# Designing a minibinder for H/ACA ribonucleoprotein complex subunit 2

How does a small protein grip a surface that is partly oily and partly acidic? This site on H/ACA ribonucleoprotein complex subunit 2 places hydrophobic side chains beside carboxylates, so a binder must cover the former without stranding the latter away from water. Every structure and binding outcome here comes from computer prediction, and none from measurement.

Here is the target: MTKEKKPKMSLGEEADQSVIEPSDQPQPSYEERCKFLNPIAAPLAGRKLTKKIYKLIKKSAKQPKFWSGLKDVQKRLRLETTGLVIFAGDVLPIDIYSHLPAVCEDRDIPYCYVPSKDDLGTAMGVKRSVICVFIGLNDGLQEAYDEVASEIGSLPKTFE

Here is the starting binder, 63 residues long: LEEVRRAFKRHLKGSQFYYMYYYFERAYERKSKRLFRFLLNYFKKMGYYEIYREVYRIYRELQ

Here is the predicted structure of the unmutated complex.
Amino acid sequence: MTKEKKPKMSLGEEADQSVIEPSDQPQPSYEERCKFLNPIAAPLAGRKLTKKIYKLIKKSAKQPKFWSGLKDVQKRLRLETTGLVIFAGDVLPIDIYSHLPAVCEDRDIPYCYVPSKDDLGTAMGVKRSVICVFIGLNDGLQEAYDEVASEIGSLPKTFE
Amino acid sequence: LEEVRRAFKRHLKGSQFYYMYYYFERAYERKSKRLFRFLLNYFKKMGYYEIYREVYRIYRELQ
């Protein structure tokens, strides 16, 4: 089911029914992912920052100072004074994680949302969804880390 | 402040009450714009307008 191809034909009024190909999955756009955001998914990274975040995650996931999942991120927020937290914006129910952004605000830890827990998992190189990650500063990643941290800090304020 | 706590108890239960009221108290004690902005956004977006109104009143008094 991974092969493709089939030329698209649009002949007359019913030409496109043959385009239903379960093996050829289009990647959802940033806008399509944003349709499922929960009400508190702010500040939200735009398309450009989201791609930078995924690139940083892909590199950081191979390094010691990287944690994922609710329990590990909550533990790191208790133990660390610096870092970046990325939440997936399509996680429900909200109550399972909603205190963690408050911890970030209280501890002055930069954080933001990306649109999709599935894409967050893909960035880590795993085949499951990922609710949140804590990114520490790892050797050799200073510039990418600082760029992402600075852009997160520049995101619009979420209230009024 | 008692009016705020009563609004929280009227609408929030269990761990939701525990965490959100804890961070309201921290916001008040620390005069934290960041925590107040988080809480105001949370209560507005979640539809807890009575709580939002009470927290906003306190926030304004601290400005």

The binder's helix 2 lies along the target helix bearing H99, A102 and D106, while its helix 3 reaches target P39, I40, E105 and F159. Each candidate carries mutations in the binder and is compared with the parent, the best design so far.

## The rim of the site

Does R37→Q/L40→R enhance affinity? In helix 3, R37 rests on target F159, while L40 has no lasting contact. No, predicted affinity is diminished. Q37 still touches F159 and R40 finds no partner, so the contacts leave the decline unexplained.

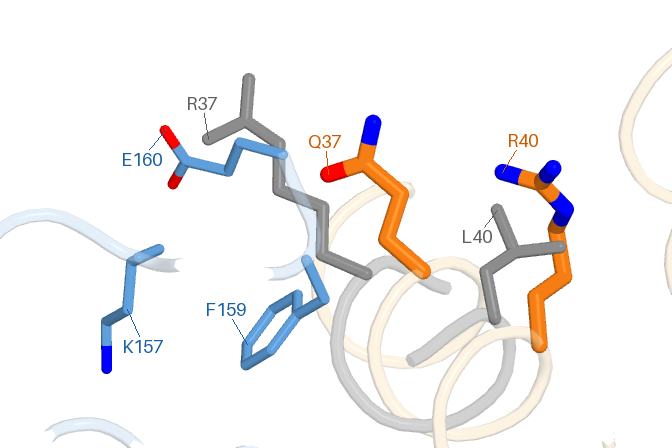
R37→Q/L40→R near target K157, F159 and E160, with old side chains in gray, new ones in orange and target residues in blue. Only one of the repeated predictions is pictured each time, with dashes for its possible hydrogen bonds; only those that persist from model to model count as bonds in the text.

Would Q16→Y, replacing a helix 2 residue that only grazes target D95, give the target a stronger partner? No, the prediction is a weaker one. Y16 lies against D95 and binder Y42 gains a hydrogen bond to target S98, but binder L35 loses target E105. Covering a carboxylate with a ring may cost more than it returns.

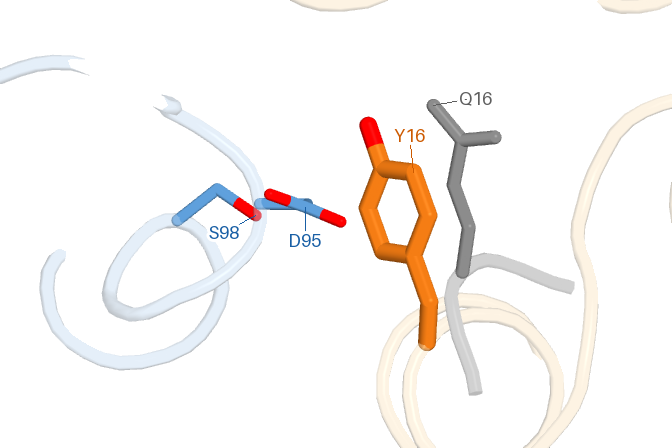
Q16→Y beside target D95 and S98.

## The acidic patch and the face of helix 3

Is R26→I/K45→R likely to harm binding? R26, in helix 2, forms a salt bridge with target D106, and K45, in helix 3, leans on target P39. Yes, the predicted harm is large, and no reliable bound arrangement emerges. Isoleucine cannot pair with an acid, a plausible cause, although K45→R may contribute.

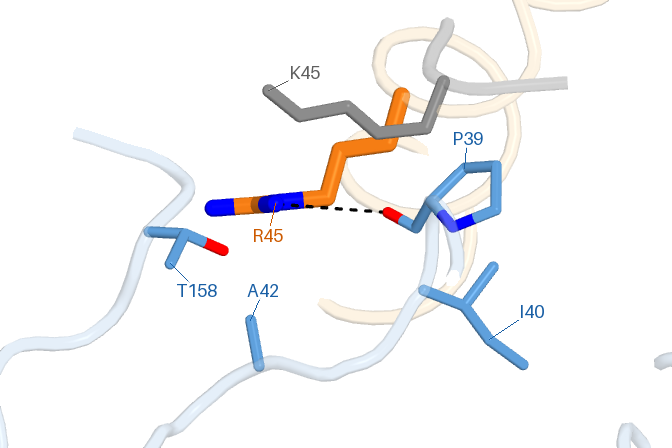
K45→R near target P39 and I40.

Would R26→W/L40→D/K45→P be worth keeping? It alters the same contacts with target D106 and P39, along with the unengaged L40. No, modelled binding declines sharply, and the binder's placement becomes uncertain. Tryptophan cannot make the salt bridge and proline tends to break helices, so either could be responsible.

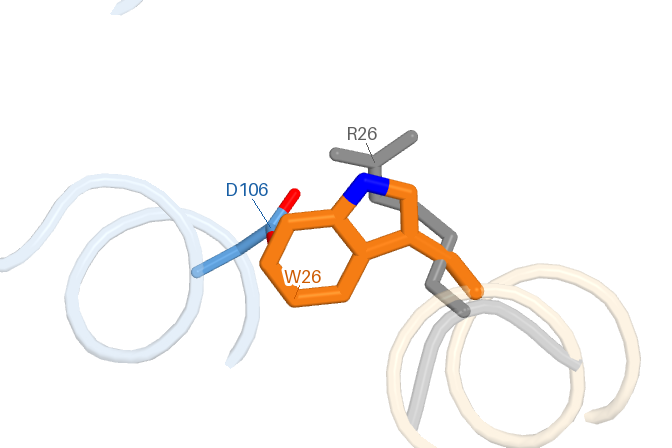
R26→W beside target D106, with the variant overlaid on the parent's pose.

Does R30→L/Y42→K raise affinity? R30, in helix 2, holds target D106 by both side chain and backbone, while Y42, in helix 3, covers target I40 and S98. No, computed affinity is greatly diminished, with no trustworthy pose. The pair removes a charge beside an acid and adds one beside a hydrophobic residue, and both probably hurt.

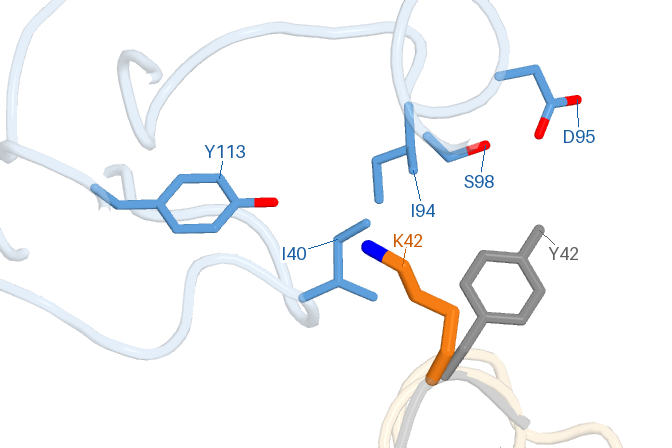
Y42→K near target I40, I94 and S98, with the variant overlaid on the parent's pose.

Does R37→E/F38→I/Y56→H make a stronger partner? R37 touches target F159, F38 spans target P101, A102 and E105, and Y56, in helix 4, brushes target E160. No, a much weaker one is predicted, and it cannot be docked with confidence. Isoleucine may not fill the ring's space, and an added acid may repel this acidic surface.

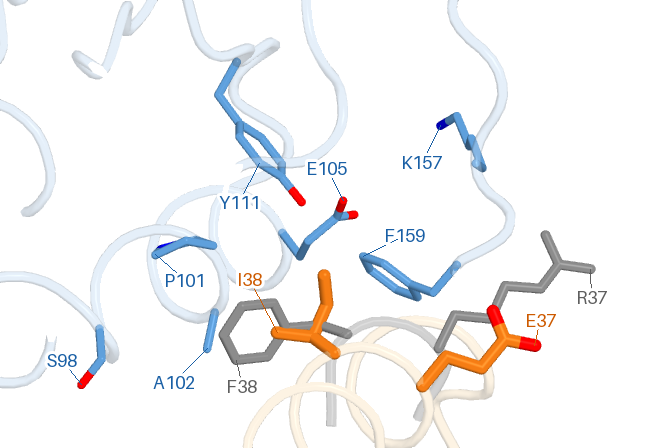
F38→I and R37→E near target P101, A102, E105 and F159.

## Around target F159

Should we expect harm from R37→F/L40→N, which revisits the arginine on target F159 and the unengaged leucine nearby? Yes, it is likely harmful. F37 reaches target K157 as well as F159, and N40 also touches F159, but binder F38 slips off target E105. Extra contact at the edge may not repay a disturbance at the center.

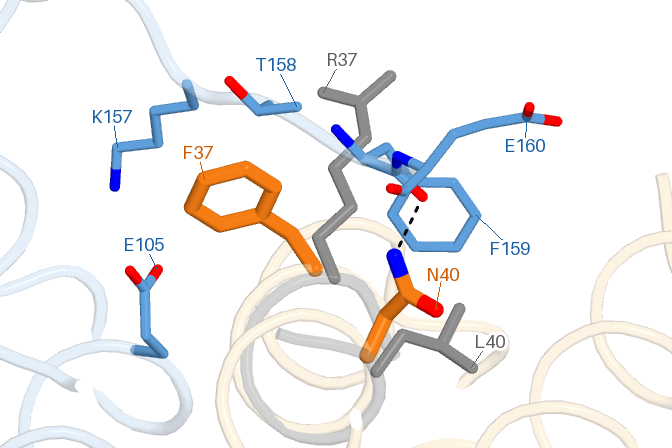
R37→F/L40→N near target E105, K157 and F159.

Is N41→R, in helix 3, worth adopting, when the asparagine simply rests on target F159? Yes, predicted binding improves, and this candidate becomes the parent. R41 forms a salt bridge with target E105, hydrogen-bonds to target Y111 and the backbone of K157, and lies against K157 and F159. Binder R34 gives up its own bridge to E105, while binder Y59 gains contact with F159. Arginine's length and charged tip probably let it reach partners that asparagine cannot.

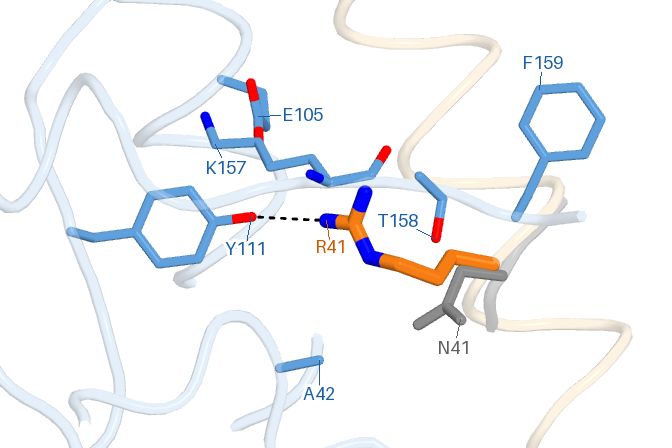
N41→R among target E105, Y111, K157 and F159.

Does L35→F/F38→D/R41→M enhance affinity? L35 sits against target E105 and D106, F38 covers target P101, A102 and E105, and R41 holds the network just described. No, predicted affinity falls steeply, and no dependable complex appears. Aspartate would bring negative charge toward E105 just as methionine removes its salt bridge, though the three effects cannot be separated.

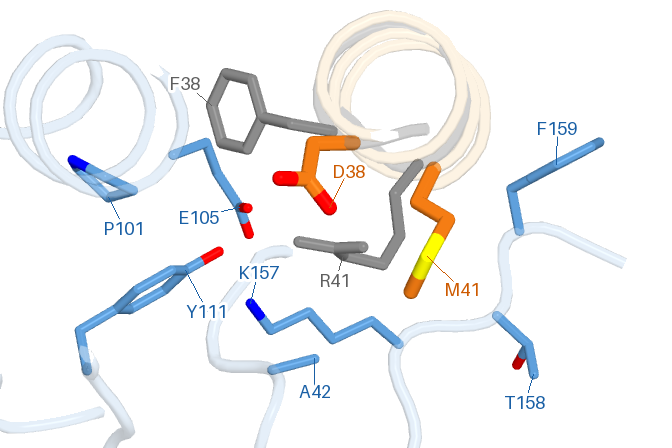
R41→M and F38→D near target P101, E105 and Y111, with the variant overlaid on the parent's pose.

## Around target I40, S98 and H99

Would M20→F/K44→R/M46→L offer a stronger partner? In this parent, M20 of helix 2 only skims target S98 and H99. In helix 3, K44 bonds to target E160 and the backbone of F159, and M46 touches target I40 and I94. Yes, the model gives a stronger partner, and all three mutations carry forward.

F20 settles on target S98 and H99, L46 adds target P39, and binder Q16 now engages target D95 and S98. Binder R34 also regains its bridge to target E105. Meanwhile R44 holds nothing steadily, and several binder residues leave target F159. Better hydrophobic filling probably outweighs those losses, but no single mutation can claim the gain.

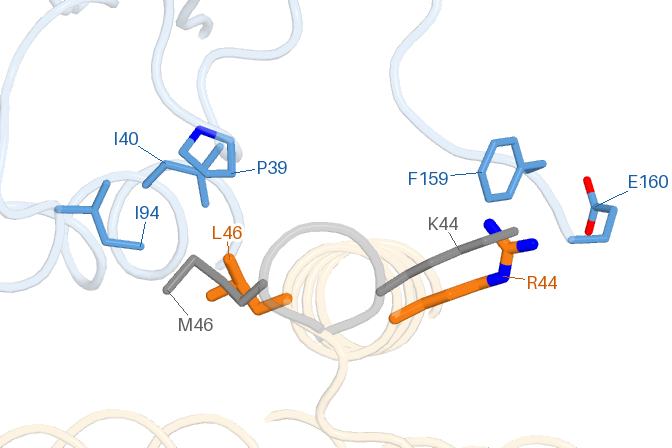
M46→L and K44→R near target P39, I40, I94 and E160.

Is Y19→F, which takes the hydroxyl from a helix 2 ring lying on target H99, likely to do harm? Yes, binding is predicted to suffer. F19 stays on H99, but binder F20 loses it, and binder R41 and Y42 drop their hydrogen bonds to target K157 and S98. Gains around target F159 and E160 evidently do not compensate. The hydroxyl may help seat the helix, although it has no steady bond to the target in this parent.

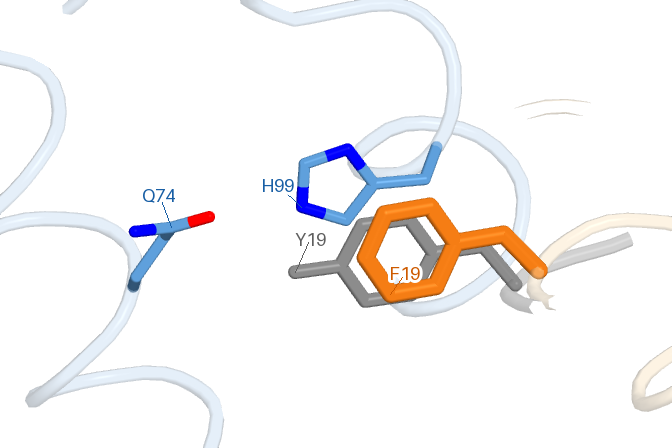
Y19→F near target Q74 and H99.

Would we keep Y42→S, given that the tyrosine covers target I40 and S98 and hydrogen-bonds to the latter? No, computed binding declines greatly. S42 hardly reaches I40, and binder Q16 and F20 both lose S98, despite some new helix 2 contacts with target D95 and H99. Serine retains a hydroxyl, so the missing ring is the likely problem.

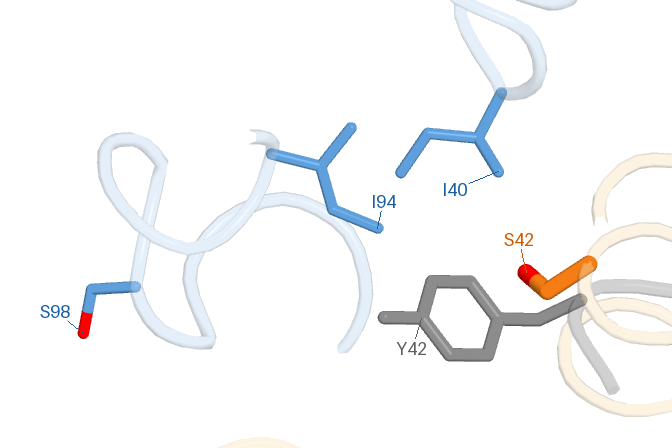
Y42→S near target I40, I94 and S98.

## Helix 2 and the flanking charges

Does Y22→D/Y23→V enhance affinity? In helix 2, Y22 has no persistent contact, while Y23 lies over target A102, V103 and D106. Yes, predicted affinity is enhanced, and this becomes the parent.

The binder shifts, and D22 forms a salt bridge with target R107 despite sitting near the like-charged D106. V23 keeps the tyrosine's partners, while binder Y19 gains target V103 and binder F20 gains target A102. There are costs: binder R26 approaches the positive R107, and helix 3 loses some contacts. The smaller valine may let helix 2 settle closer, or the new bridge may draw it over; we cannot tell which.

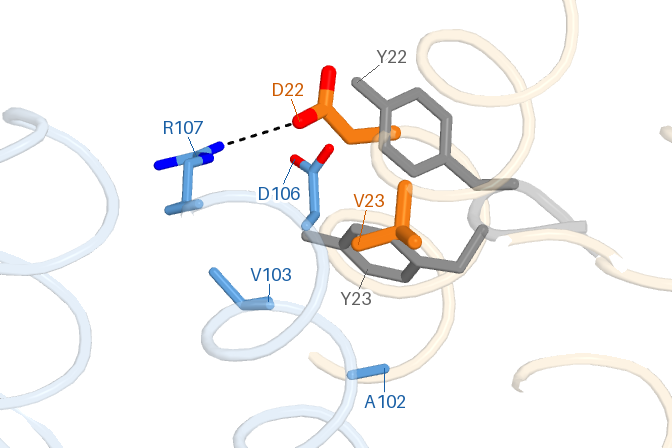
Y23→V and Y22→D beside target A102, V103, D106 and R107.

Is the target given a stronger partner by Y18→H/R30→F/R41→K? Y18 has no regular partner, R30 pairs with target D106, and R41 now lies along target F159 and E160, hydrogen-bonding to their backbone. No, a far weaker one is expected. The pose moves, neither H18 nor F30 engages the target, and K41 keeps the packing without the hydrogen bonds. Losing polar anchors on both helices probably explains the drop.

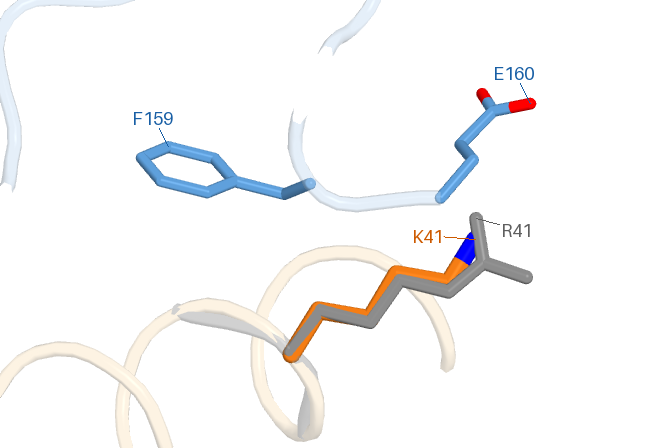
R41→K beside target F159 and E160, with the parent overlaid on the new pose.

Is F20→N/Y48→H likely to be harmful? F20 covers target S98, H99 and A102, and Y48, in a loop, just brushes target D95. Yes, the predicted damage is large. N20 retains only H99 and H48 has no steady contact, while binder Q16 trades its packing on D95 for new hydrogen bonds. The small polar asparagine probably leaves the ring's space unfilled, although the loop mutation may share the blame.

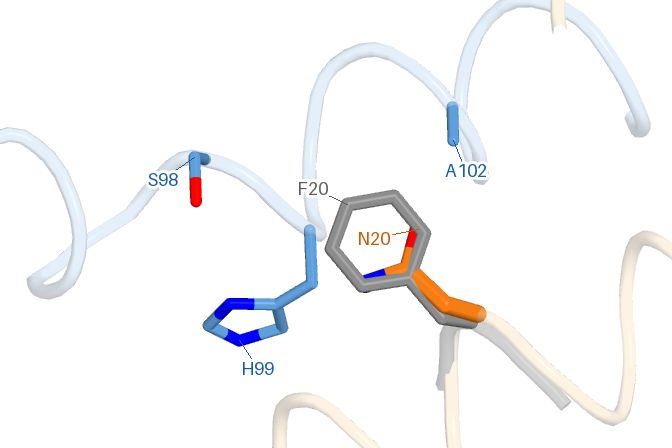
F20→N near target S98, H99 and A102.

Would R30→K, at the salt bridge with target D106, be worth keeping? Not especially; modelled binding barely changes, so R30 stays. K30 makes the same bridge, which suggests that positive charge matters more here than the shape of the tip.

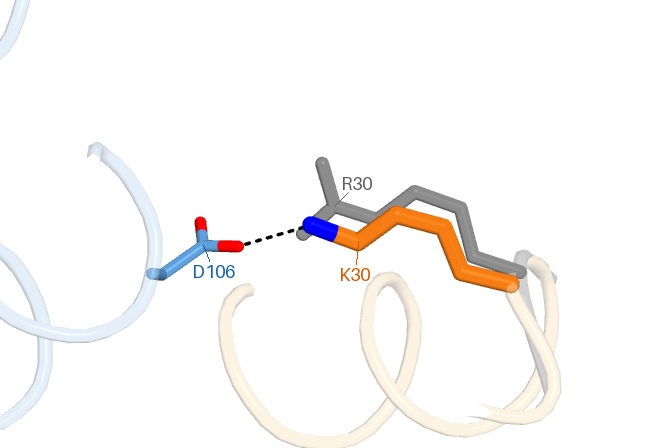
R30→K beside target D106.

Does R34→E/Y42→W increase affinity? In helix 3, R34 bridges target E105 and D108, while Y42 touches target I40, S98, P101 and F159. No, predicted affinity is comparable, and the parent stands. E34 disengages, but W42 keeps most of the tyrosine's contacts, including a hydrogen bond to the backbone of S98. The bridges from position 34 may be dispensable, or tryptophan may offset their loss.

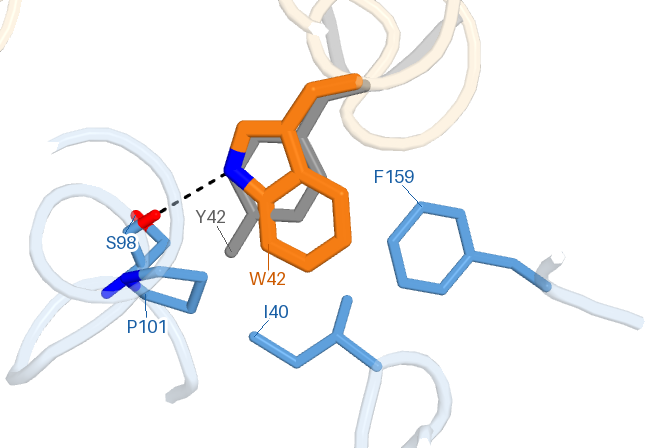
Y42→W among target I40, S98, P101 and F159.

Would Y19→V/D22→W/R26→Q make a stronger partner? Y19 now touches target Q74, H99 and V103 and hydrogen-bonds to target R78. D22 pairs with target R107, and R26 with target E80 and D106. No, the computed partner is much weaker and has no convincing pose. None of the replacements can supply these polar links, so helix 2 probably loses several supports together.

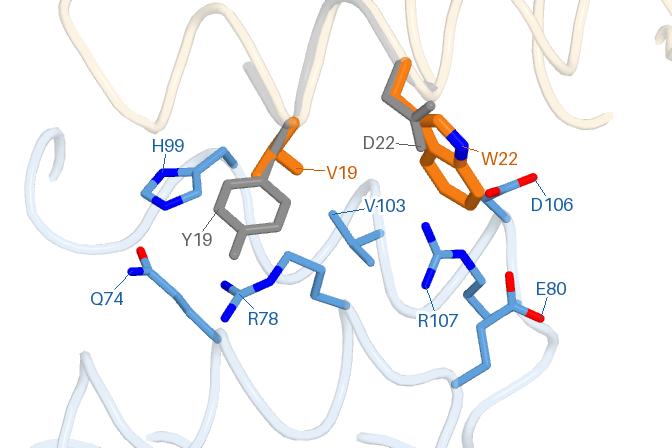
Y19→V and D22→W near target R78, H99 and R107, with the variant overlaid on the parent's pose.

Is Y18→L, at a helix 2 position with no stable target contact, likely to harm binding? No, it is likely neutral, and Y18 stays. L18 also remains unengaged, which probably explains the tolerance, and binder R41 loses its hydrogen bond to target E160 without evident cost.

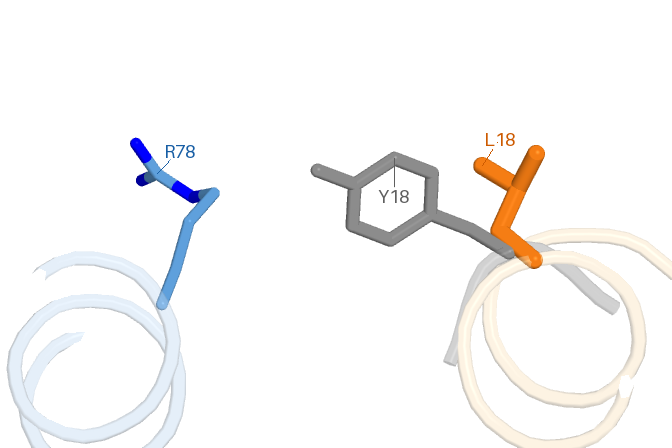
Y18→L near target R78.

## The whole interface

The best design overall carries M20→F/Y22→D/Y23→V/N41→R/K44→R/M46→L. It is predicted to bind far better than the starting binder, and its interface is modelled with confidence.

Its sequence is: LEEVRRAFKRHLKGSQFYYFYDVFERAYERKSKRLFRFLLRYFRKLGYYEIYREVYRIYRELQ

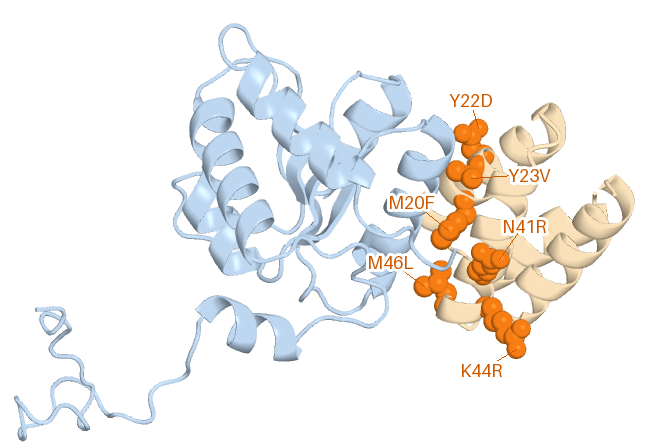
The final complex, with the target in pale blue, the binder in pale orange and side chains that differ from the start as orange spheres.

So what does this target want? The predictions favor an aromatic center: binder F20 over target S98, H99 and A102, binder F38 over target A102 and E105, and a large ring at binder position 42 over target I40 and P101. Beside these, they favor tyrosine over phenylalanine at binder position 19, and a compact V23 together with an acidic D22 facing target R107.

Around that center, they favor positive charge at binder positions 26 and 30, facing target D106, with lysine serving as well as arginine at 30. Arginine at binder position 41 reaches the target's tail at F159 and E160, whereas position 18 appears to have some freedom.

The predictions argue against shrinking the central rings or replacing them with charges, and against removing the positive residues facing target D106. They also discourage proline within helix 3 and tyrosine at binder position 16. Many of these lessons rest on combined mutations, so they are firmest where a single change was tested, at binder positions 16, 19, 30, 41 and 42.